Designing a minibinder against signal peptidase I

The target was signal peptidase I from Chloroflexota.

Target sequence: MGILGLLWRRVAGRRLGTVVVVTGISMNPTFSEGDKALVKPRAYSTGSPERFDIVVVRPPGVDREDIKRIVGLPGELVEIRSGSLWVDGETTEEPHVPASMPVDWLHAWGTMDDEYVVLGDNRDAPGISDSRRYGPLKRDAIIGPVTRQLT

Starting binder sequence: MENFELIPLNFRATVEIDGEEVEVNVHVVVEGGRQRAEAYRPDGTEVPDEAVREAFERRKAQFAPIIDLD

Backbone model:
Amino acid sequence: MGILGLLWRRVAGRRLGTVVVVTGISMNPTFSEGDKALVKPRAYSTGSPERFDIVVVRPPGVDREDIKRIVGLPGELVEIRSGSLWVDGETTEEPHVPASMPVDWLHAWGTMDDEYVVLGDNRDAPGISDSRRYGPLKRDAIIGPVTRQLT
Amino acid sequence: MENFELIPLNFRATVEIDGEEVEVNVHVVVEGGRQRAEAYRPDGTEVPDEAVREAFERRKAQFAPIIDLD
Repeated sequence: MGILGLLWRRVAGRRLGTVVVVTGISMNPTFSEGDKALVKPRAYSTGSPERFDIVVVRPPGVDREDIKRIVGLPGELVEIRSGSLWVDGETTEEPHVPASMPVDWLHAWGTMDDEYVVLGDNRDAPGISDSRRYGPLKRDAIIGPVTRQLT
Repeated sequence: MENFELIPLNFRATVEIDGEEVEVNVHVVVEGGRQRAEAYRPDGTEVPDEAVREAFERRKAQFAPIIDLD
């Protein structure tokens, strides 16, 4: 699932970033098809991505941009098992995921200092295109955070 | 931890192919103490098995809490 278009906006002498339109169901219920969101590509120039930030990504080898949530930070062992997300051996609550994941799902990621794990909020959506498919992402594959839901 | 379950491990690594360093995505499946690993360049082409094995050997300590290293 991806983003159909980008639009720069300027309001009251201030840049707001790029407006994106959500396509697909990979971020349900956080975002629905057609929702608009503000992305600020330069927001991370003065700080680093944080756990559970919603971000626009451009994964290597994928010819489109997607919207996903960061669940793993640099230098972590991240797992899906026993119905939950685990970070460095401890369960991590995910209030944005409406139901426990199937208890027989097994995934693990190891990140280096500049890498992140991203997942869609709609965990059982068909055709998943997140770190379960392409592994950890380097920082330069993260375009910027979604800072505001507009609709 | 359950013994010898299928555990898909994912990480990025830099490997050397013909004198050139290349970044790859490594996907390792561990089952019954055996390891089958694949790696792909960003364009999806495969990487030689020996380079994949060496990348996993360098990184496997990170996964020690969930796999048997010995």

All structures and outcomes below were computed rather than measured, so the effects are plausible predictions that remain untested.

Round 1. The binder swaps P8E+P42S+Q62L improved predicted binding and formed the new baseline. P8, in the binder's first strand, already made a backbone hydrogen bond with target A108, and E8 added pairing with target L106. Proline lacks the backbone NH that glutamate supplies, which probably let the strands pair further. In a binder loop, S42 gained a backbone bond with target G61, while in the helix L62 stayed against target G110 but gave up glutamine's hydrogen bonds. No swap could be credited individually.

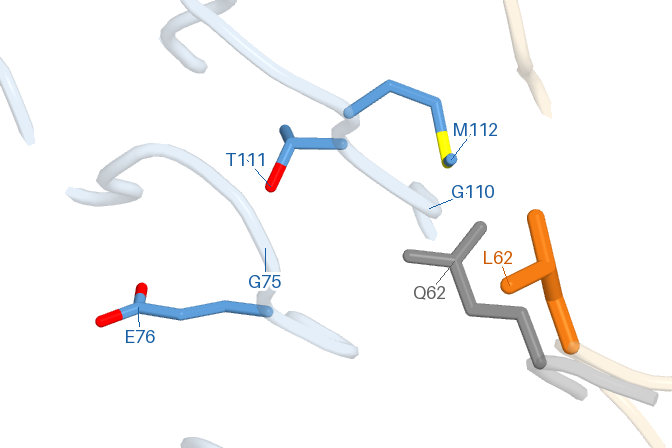
Q62L near target E76, G110 and T111, with the old side chain in gray, the new one in orange and target residues in blue. The close-ups each come from a single predicted structure, whose polar contacts are dashed; some don't hold up in repeat predictions, and the text doesn't count them.

Round 2. With I7V+L9E+E23D, computed binding went down sharply, and the baseline stood. I7 had rested on target L106, L9 had grazed target A108, and E23 had formed a salt bridge with target K138. The variant could not be placed reliably, so its contacts were unknown. Shortening two contacting side chains and putting a charge beside a nonpolar residue may each have contributed.

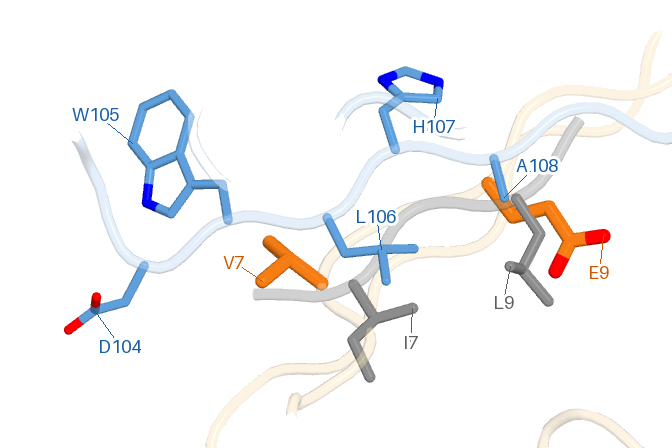
I7V and L9E near target D104 to A108, with the variant laid onto the earlier design's pose.

Round 3. E23W+N25G+S42Y underperformed in silico and was dropped. In the binder's second strand, W23 traded the salt bridge with target K138 for contact with target M112, and G25 lost asparagine's hold on target Y134. Y42 leaned on target P60 instead of bonding with G61. The added aromatic surface apparently did not repay the lost polar contacts.

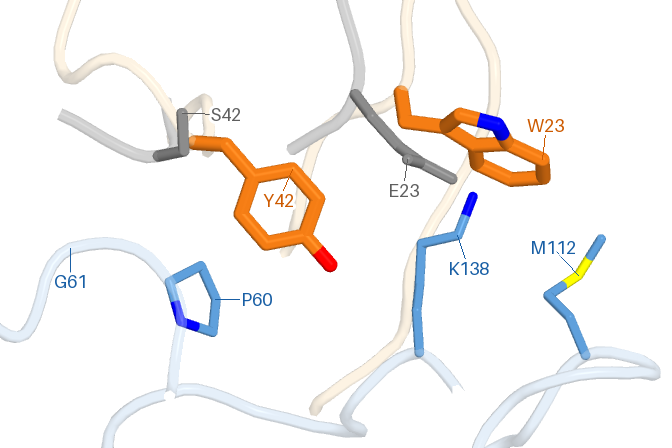
S42Y and E23W with target P60, G61, M112 and K138.

Round 4. M1Y+N25L+F63Y left predicted binding essentially unchanged, so the baseline stayed. Y1 reached target E79, R81 and L106, where methionine had made no lasting contact. L25 touched target Y134 without asparagine's hydrogen bond. Y63 kept phenylalanine's seat on target L77, A108, W109 and G110 and added a bond to the G110 backbone. Binder N10, however, found new partners while losing its backbone pairing with target A108 and G110, so gains and losses may have cancelled.

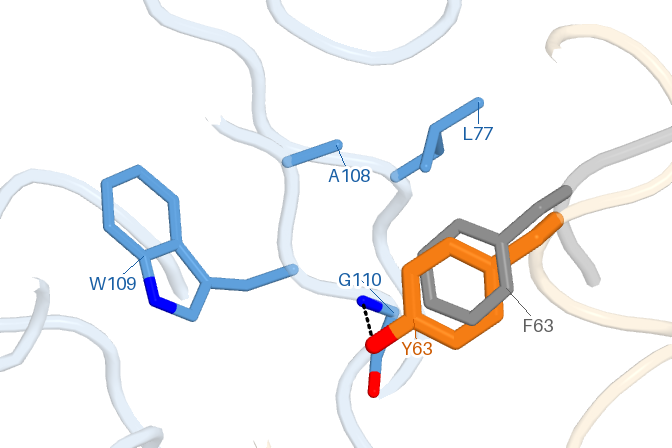
F63Y with target L77, A108, W109 and G110.

Round 5. M1R+E8F+F11I was predicted to be harmful and was not kept. R1 brought a positive charge near target R81, a possible source of repulsion. F8 preserved the strand pairing and added contact with target W105, while I11 lost phenylalanine's light touch on target G110 and P136. Binder N10 also lost its hydrogen bond to target H107.

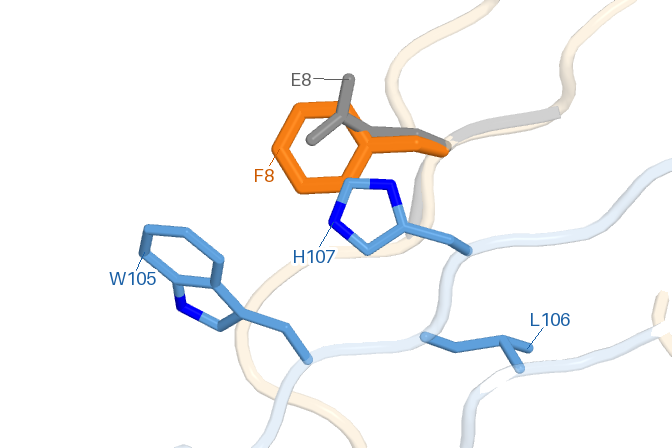
E8F with target W105, L106 and H107.

Round 6. N3D outperformed the baseline in silico and replaced it. N3, in the binder's opening loop, had no persistent partner, and D3 only brushed target D104. Although the swap was tested alone, the contacts did not explain the gain.

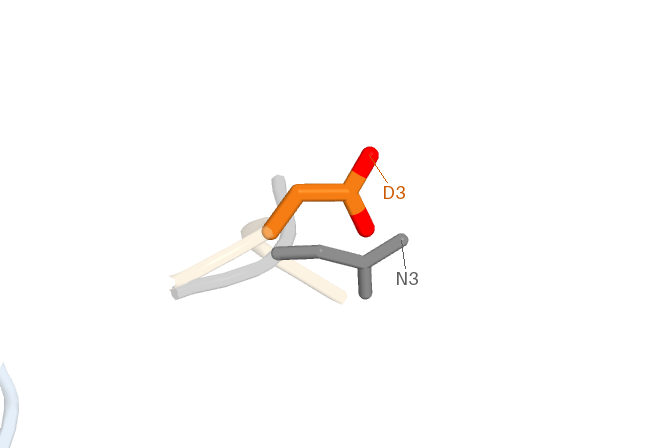
N3D, with no target residue close enough to be drawn.

Round 7. Computed binding went up with T14K+E38R+A64S, and all three swaps were carried forward. None of these positions, in the binder's first strand, third strand and helix, held on to the target before or after. Elsewhere, binder L9 and I66 settled against target A108 and L106, respectively. The benefit may have been indirect, through the binder's fold or its more positive charge.

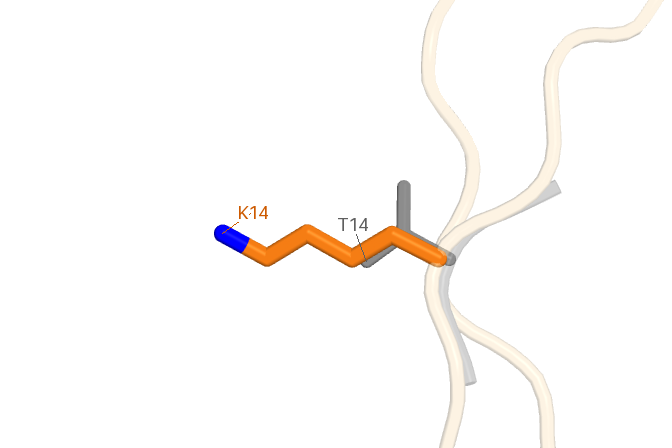
T14K, with no target residue near enough to show.

Round 8. R53Q was predicted to be harmless, but offered no gain and was not adopted. Neither side chain at this helix position engaged the target, which probably explained why removing the charge mattered so little.

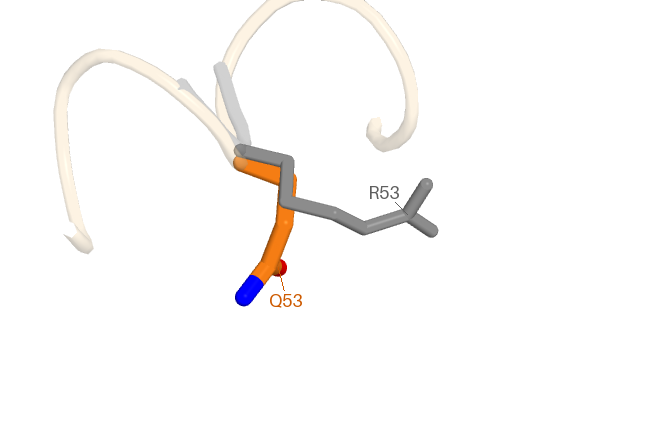
R53Q, with no target residue within drawing range.

Round 9. Predicted binding was about the same with I67V, and the baseline was retained. This position in the binder's final loop made no lasting target contact with either residue, so trimming it removed nothing evident from the interface.

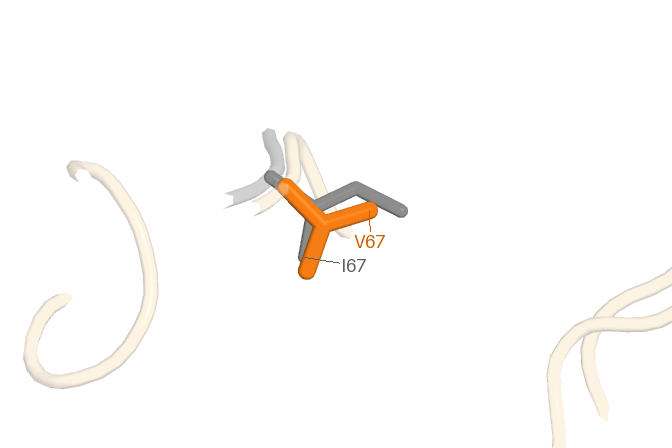
I67V, with no target residue close enough to appear.

Round 10. L6W+P65F+I66V was predicted to be severely damaging and was discarded. W6 kept leucine's contact with target W105 and even added backbone pairing with target D104. In the final loop, however, F65 lost proline's contact with target L77, and V66 kept target L106 but let go of L77 and E79. Binder R12 also lost contact with target P136 and K138. The loop's withdrawal from the L77 patch was a plausible cause, though not an isolated one.

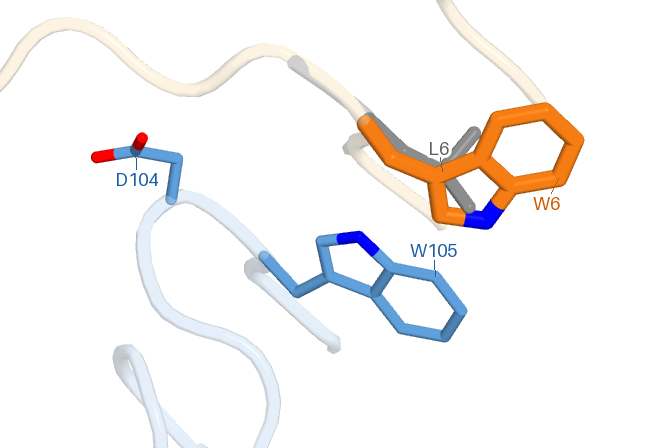
L6W with target D104 and W105.

Round 11. D49E was predicted to be tolerated, with no real change, and the baseline remained. The swap lengthened an acidic side chain in the binder's helix, and neither version had a regular partner on the target.

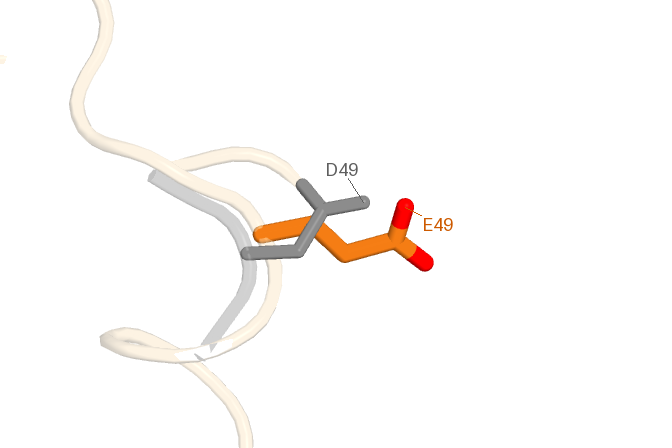
D49E, with no target residue near enough to be drawn.

Round 12. N10Q+N25L+R58K was predicted to be advantageous and became the baseline. Q10 kept asparagine's backbone pairing with target A108 and G110 and its hydrogen bond to H107. It added bonds to target W109 and the backbone of R132 and R133, probably because the extra methylene carried its amide further. L25 exchanged a hydrogen bond to the target Y134 backbone for a snug fit against Y134 and G135. Helix position 58 stayed clear of the target. Q10 was an attractive explanation, but the three swaps came together.

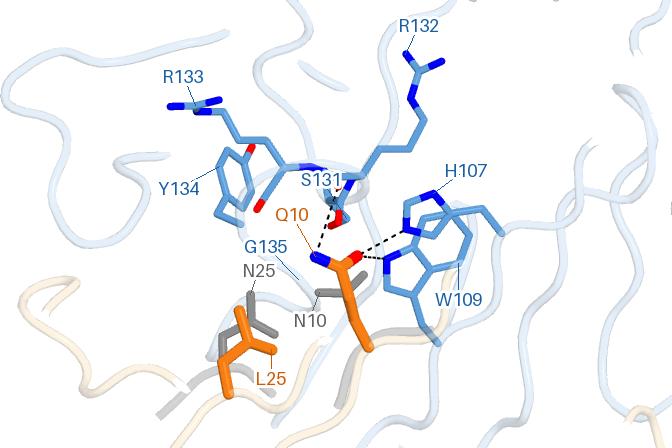
N10Q and N25L with target H107, W109 and S131 to G135.

Round 13. L6T+E8F+R12Y reduced predicted binding and was set aside. T6 still paired with the target L106 backbone but lost leucine's contact with W105, a residue that F8 now touched. Y12 lay against target E115, P136 and K138, without arginine's salt bridge to E115 or its bonds to the Y134 and P136 backbone. A neutral ring was probably a poor substitute for a charged donor there.

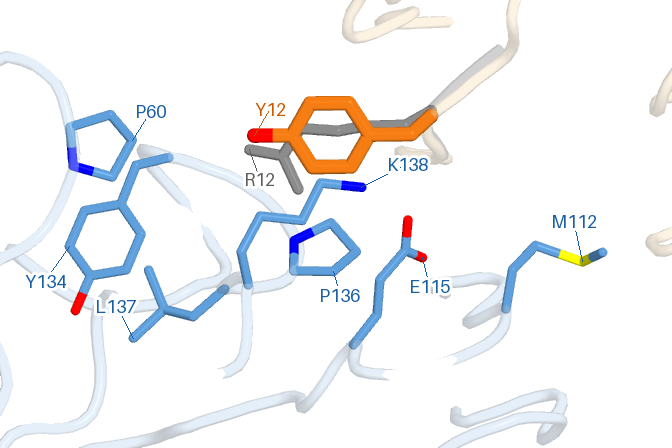
R12Y with target E115, Y134, P136 and K138 among the surrounding residues.

Round 14. E5D+L25W+L62I underperformed by a wide margin in silico, leaving the baseline in place. D5, like glutamate, paired with the backbone of target D104 while sitting near its negative charge, and I62 still touched target G110. W25 kept target Y134 but lost G135, and binder Q10 traded its bonds to target H107 and W109 for backbone partners. The bulky tryptophan may have disturbed that network, although the branched isoleucine could also have strained the binder's helix.

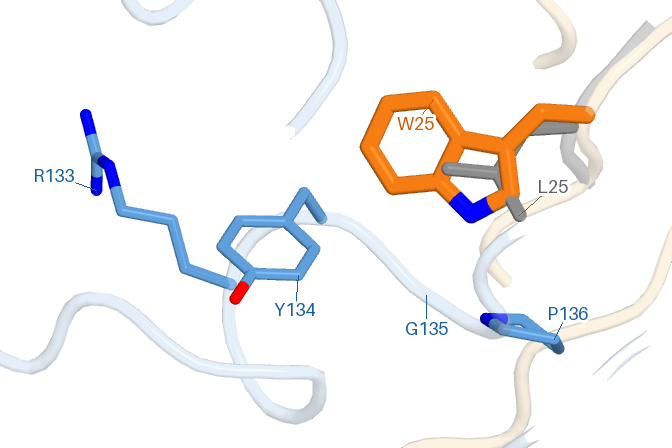
L25W with target R133, Y134, G135 and P136.

Round 15. Computed binding went down with E2R+L9F+P65L, and the swaps were not retained. Position 2 remained out of contact, and L65 touched target L77 as proline had. F9 spread over target L77, A108 and W109, where leucine had only skimmed A108, but binder F63 lost L77 and A108. The two rings appeared to compete for one patch.

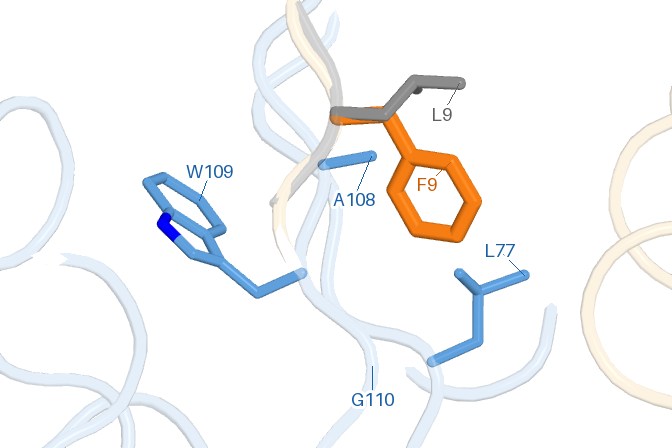
L9F with target L77, A108, W109 and G110.

Round 16. F63H was predicted to be damaging, so phenylalanine stayed. F63 had reached from the binder's helix onto target L77, A108 and W109, whereas H63 made no sustained contact, and binder P65 also came off target L77. This single swap showed that position 63 mattered in the model. The smaller, more polar ring probably suited this hydrophobic patch poorly, while tyrosine had kept the contacts in round 4.

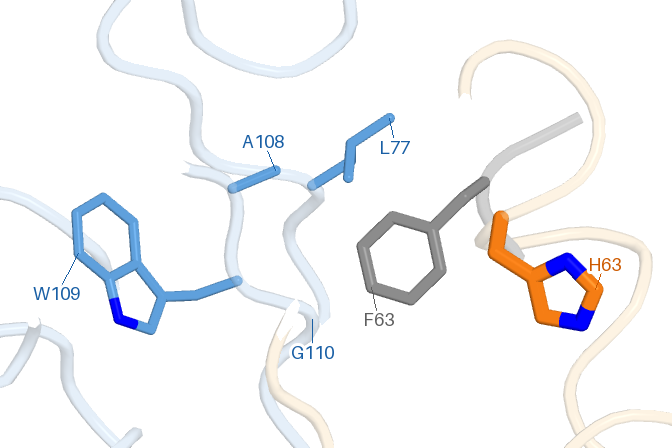
F63H with target L77, A108, W109 and G110.

Round 17. E2R+L6K+Q10N underperformed in silico and was passed over. R2 again found no partner, and K6 kept leucine's contacts with target W105 and L106. N10 retained the strand pairing and the bond to target H107, but lost the hydrogen bonds to W109, R132 and R133. This reversal of round 12's swap supported the value of glutamine's reach, though the two new positive charges might also have contributed.

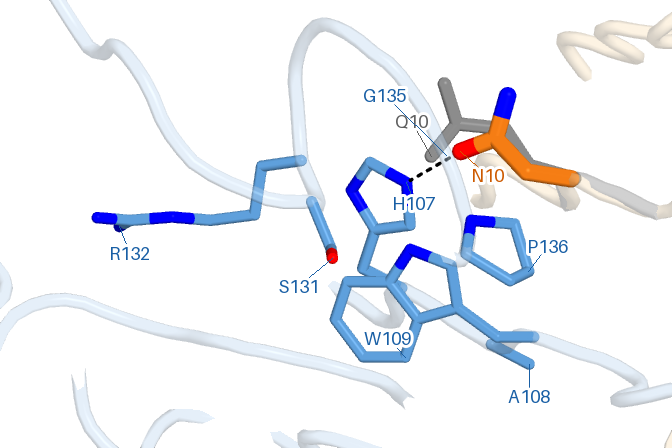
Q10N with target H107, W109 and R132 among the nearby residues.

Round 18. Predicted binding was greatly reduced by E5H+Q10E+L62K, and the baseline held. H5 lost the backbone pairing with target D104. E10 kept its strand pairing and its bond to target H107 but lost W109, R132, R133 and G135. Glutamate has glutamine's length, yet cannot donate hydrogen bonds to backbone carbonyls, which probably mattered here. K62 left target G110 for G75, E76, L77 and a salt bridge with D88, while binder F63 slipped off target A108 and W109.

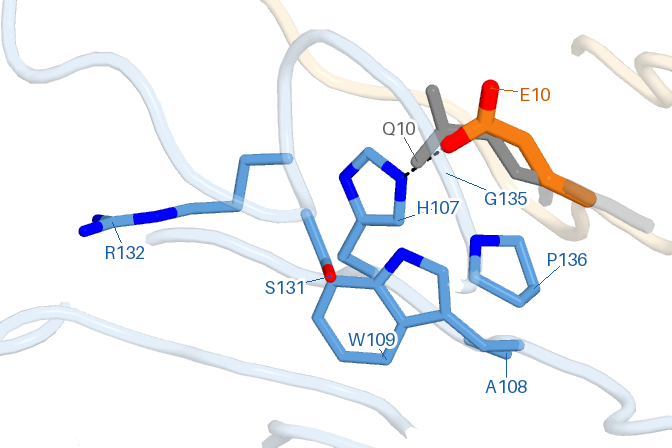
Q10E with target H107, W109, R132 and G135 among the residues around it.

Round 19. E5S+L9W+F63S was predicted to be harmful and was not taken up. S5 removed the like charge beside target D104 and added hydrogen bonds to it. W9 covered target A108 and W109, while S63 kept only L77 from phenylalanine's patch, and binder Q10 lost its bond to target H107. A large ring on the strand apparently could not stand in for the one on the helix.

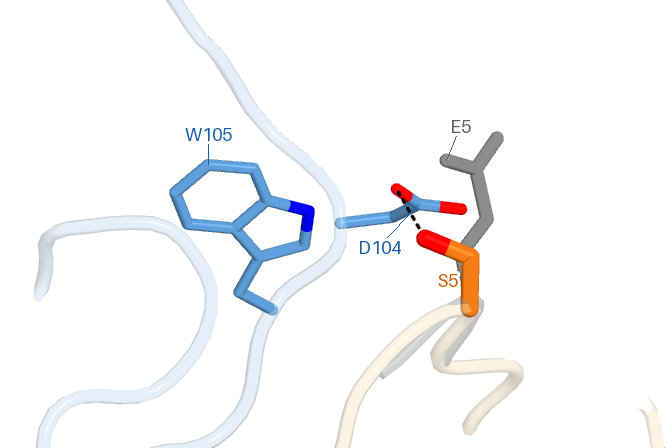
E5S with target D104 and W105.

The best design overall was the round 12 baseline, which carried N3D+P8E+N10Q+T14K+N25L+E38R+P42S+R58K+Q62L+A64S. It far outperformed the starting design in silico, and its interface was modelled with confidence.

Final binder sequence: MEDFELIELQFRAKVEIDGEEVEVLVHVVVEGGRQRARAYRSDGTEVPDEAVREAFEKRKALFSPIIDLD

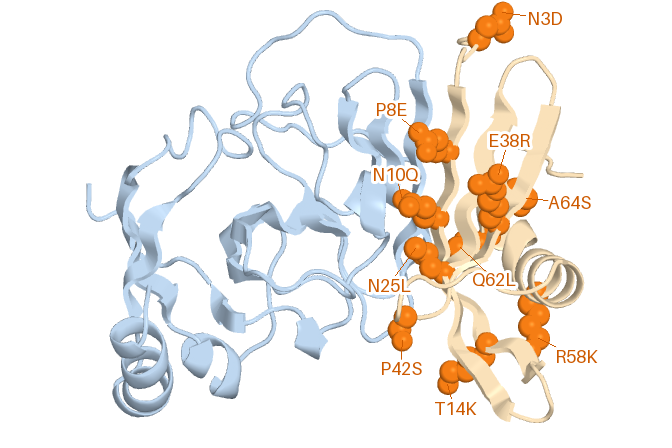
The final complex, with the target in pale blue, the binder in pale orange and side chains that differ from the start as orange spheres.

For this target, the predictions favored a binder whose backbone paired with target D104 to G110 through positions 5, 6, 8 and 10, with a free backbone NH at position 8. Hydrophobic binder residues F4, L6 and I7 covered the area around target W105 and L106. Position 10 did best with glutamine, a neutral amide long enough to bond with target H107, W109 and the R132 and R133 backbone. Binder R12 and E23 supplied opposite charges for target E115 and K138, and a medium-sized leucine at 25 fitted against target Y134 and G135. The clearest side-chain preference was at binder position 63, where a large, mostly nonpolar ring covered target L77, A108 and W109, flanked by binder L62, P65 and I66.

The predictions argued against histidine at binder position 63. Less certainly, because the swaps came in groups, they also disfavored serine at 63, a shorter or acidic residue at 10, large aromatics at 8, 9 or 25, a charge at 9, and replacing R12, E23, L62 or P65. Extra contacts were seldom enough when a design also gave up established ones.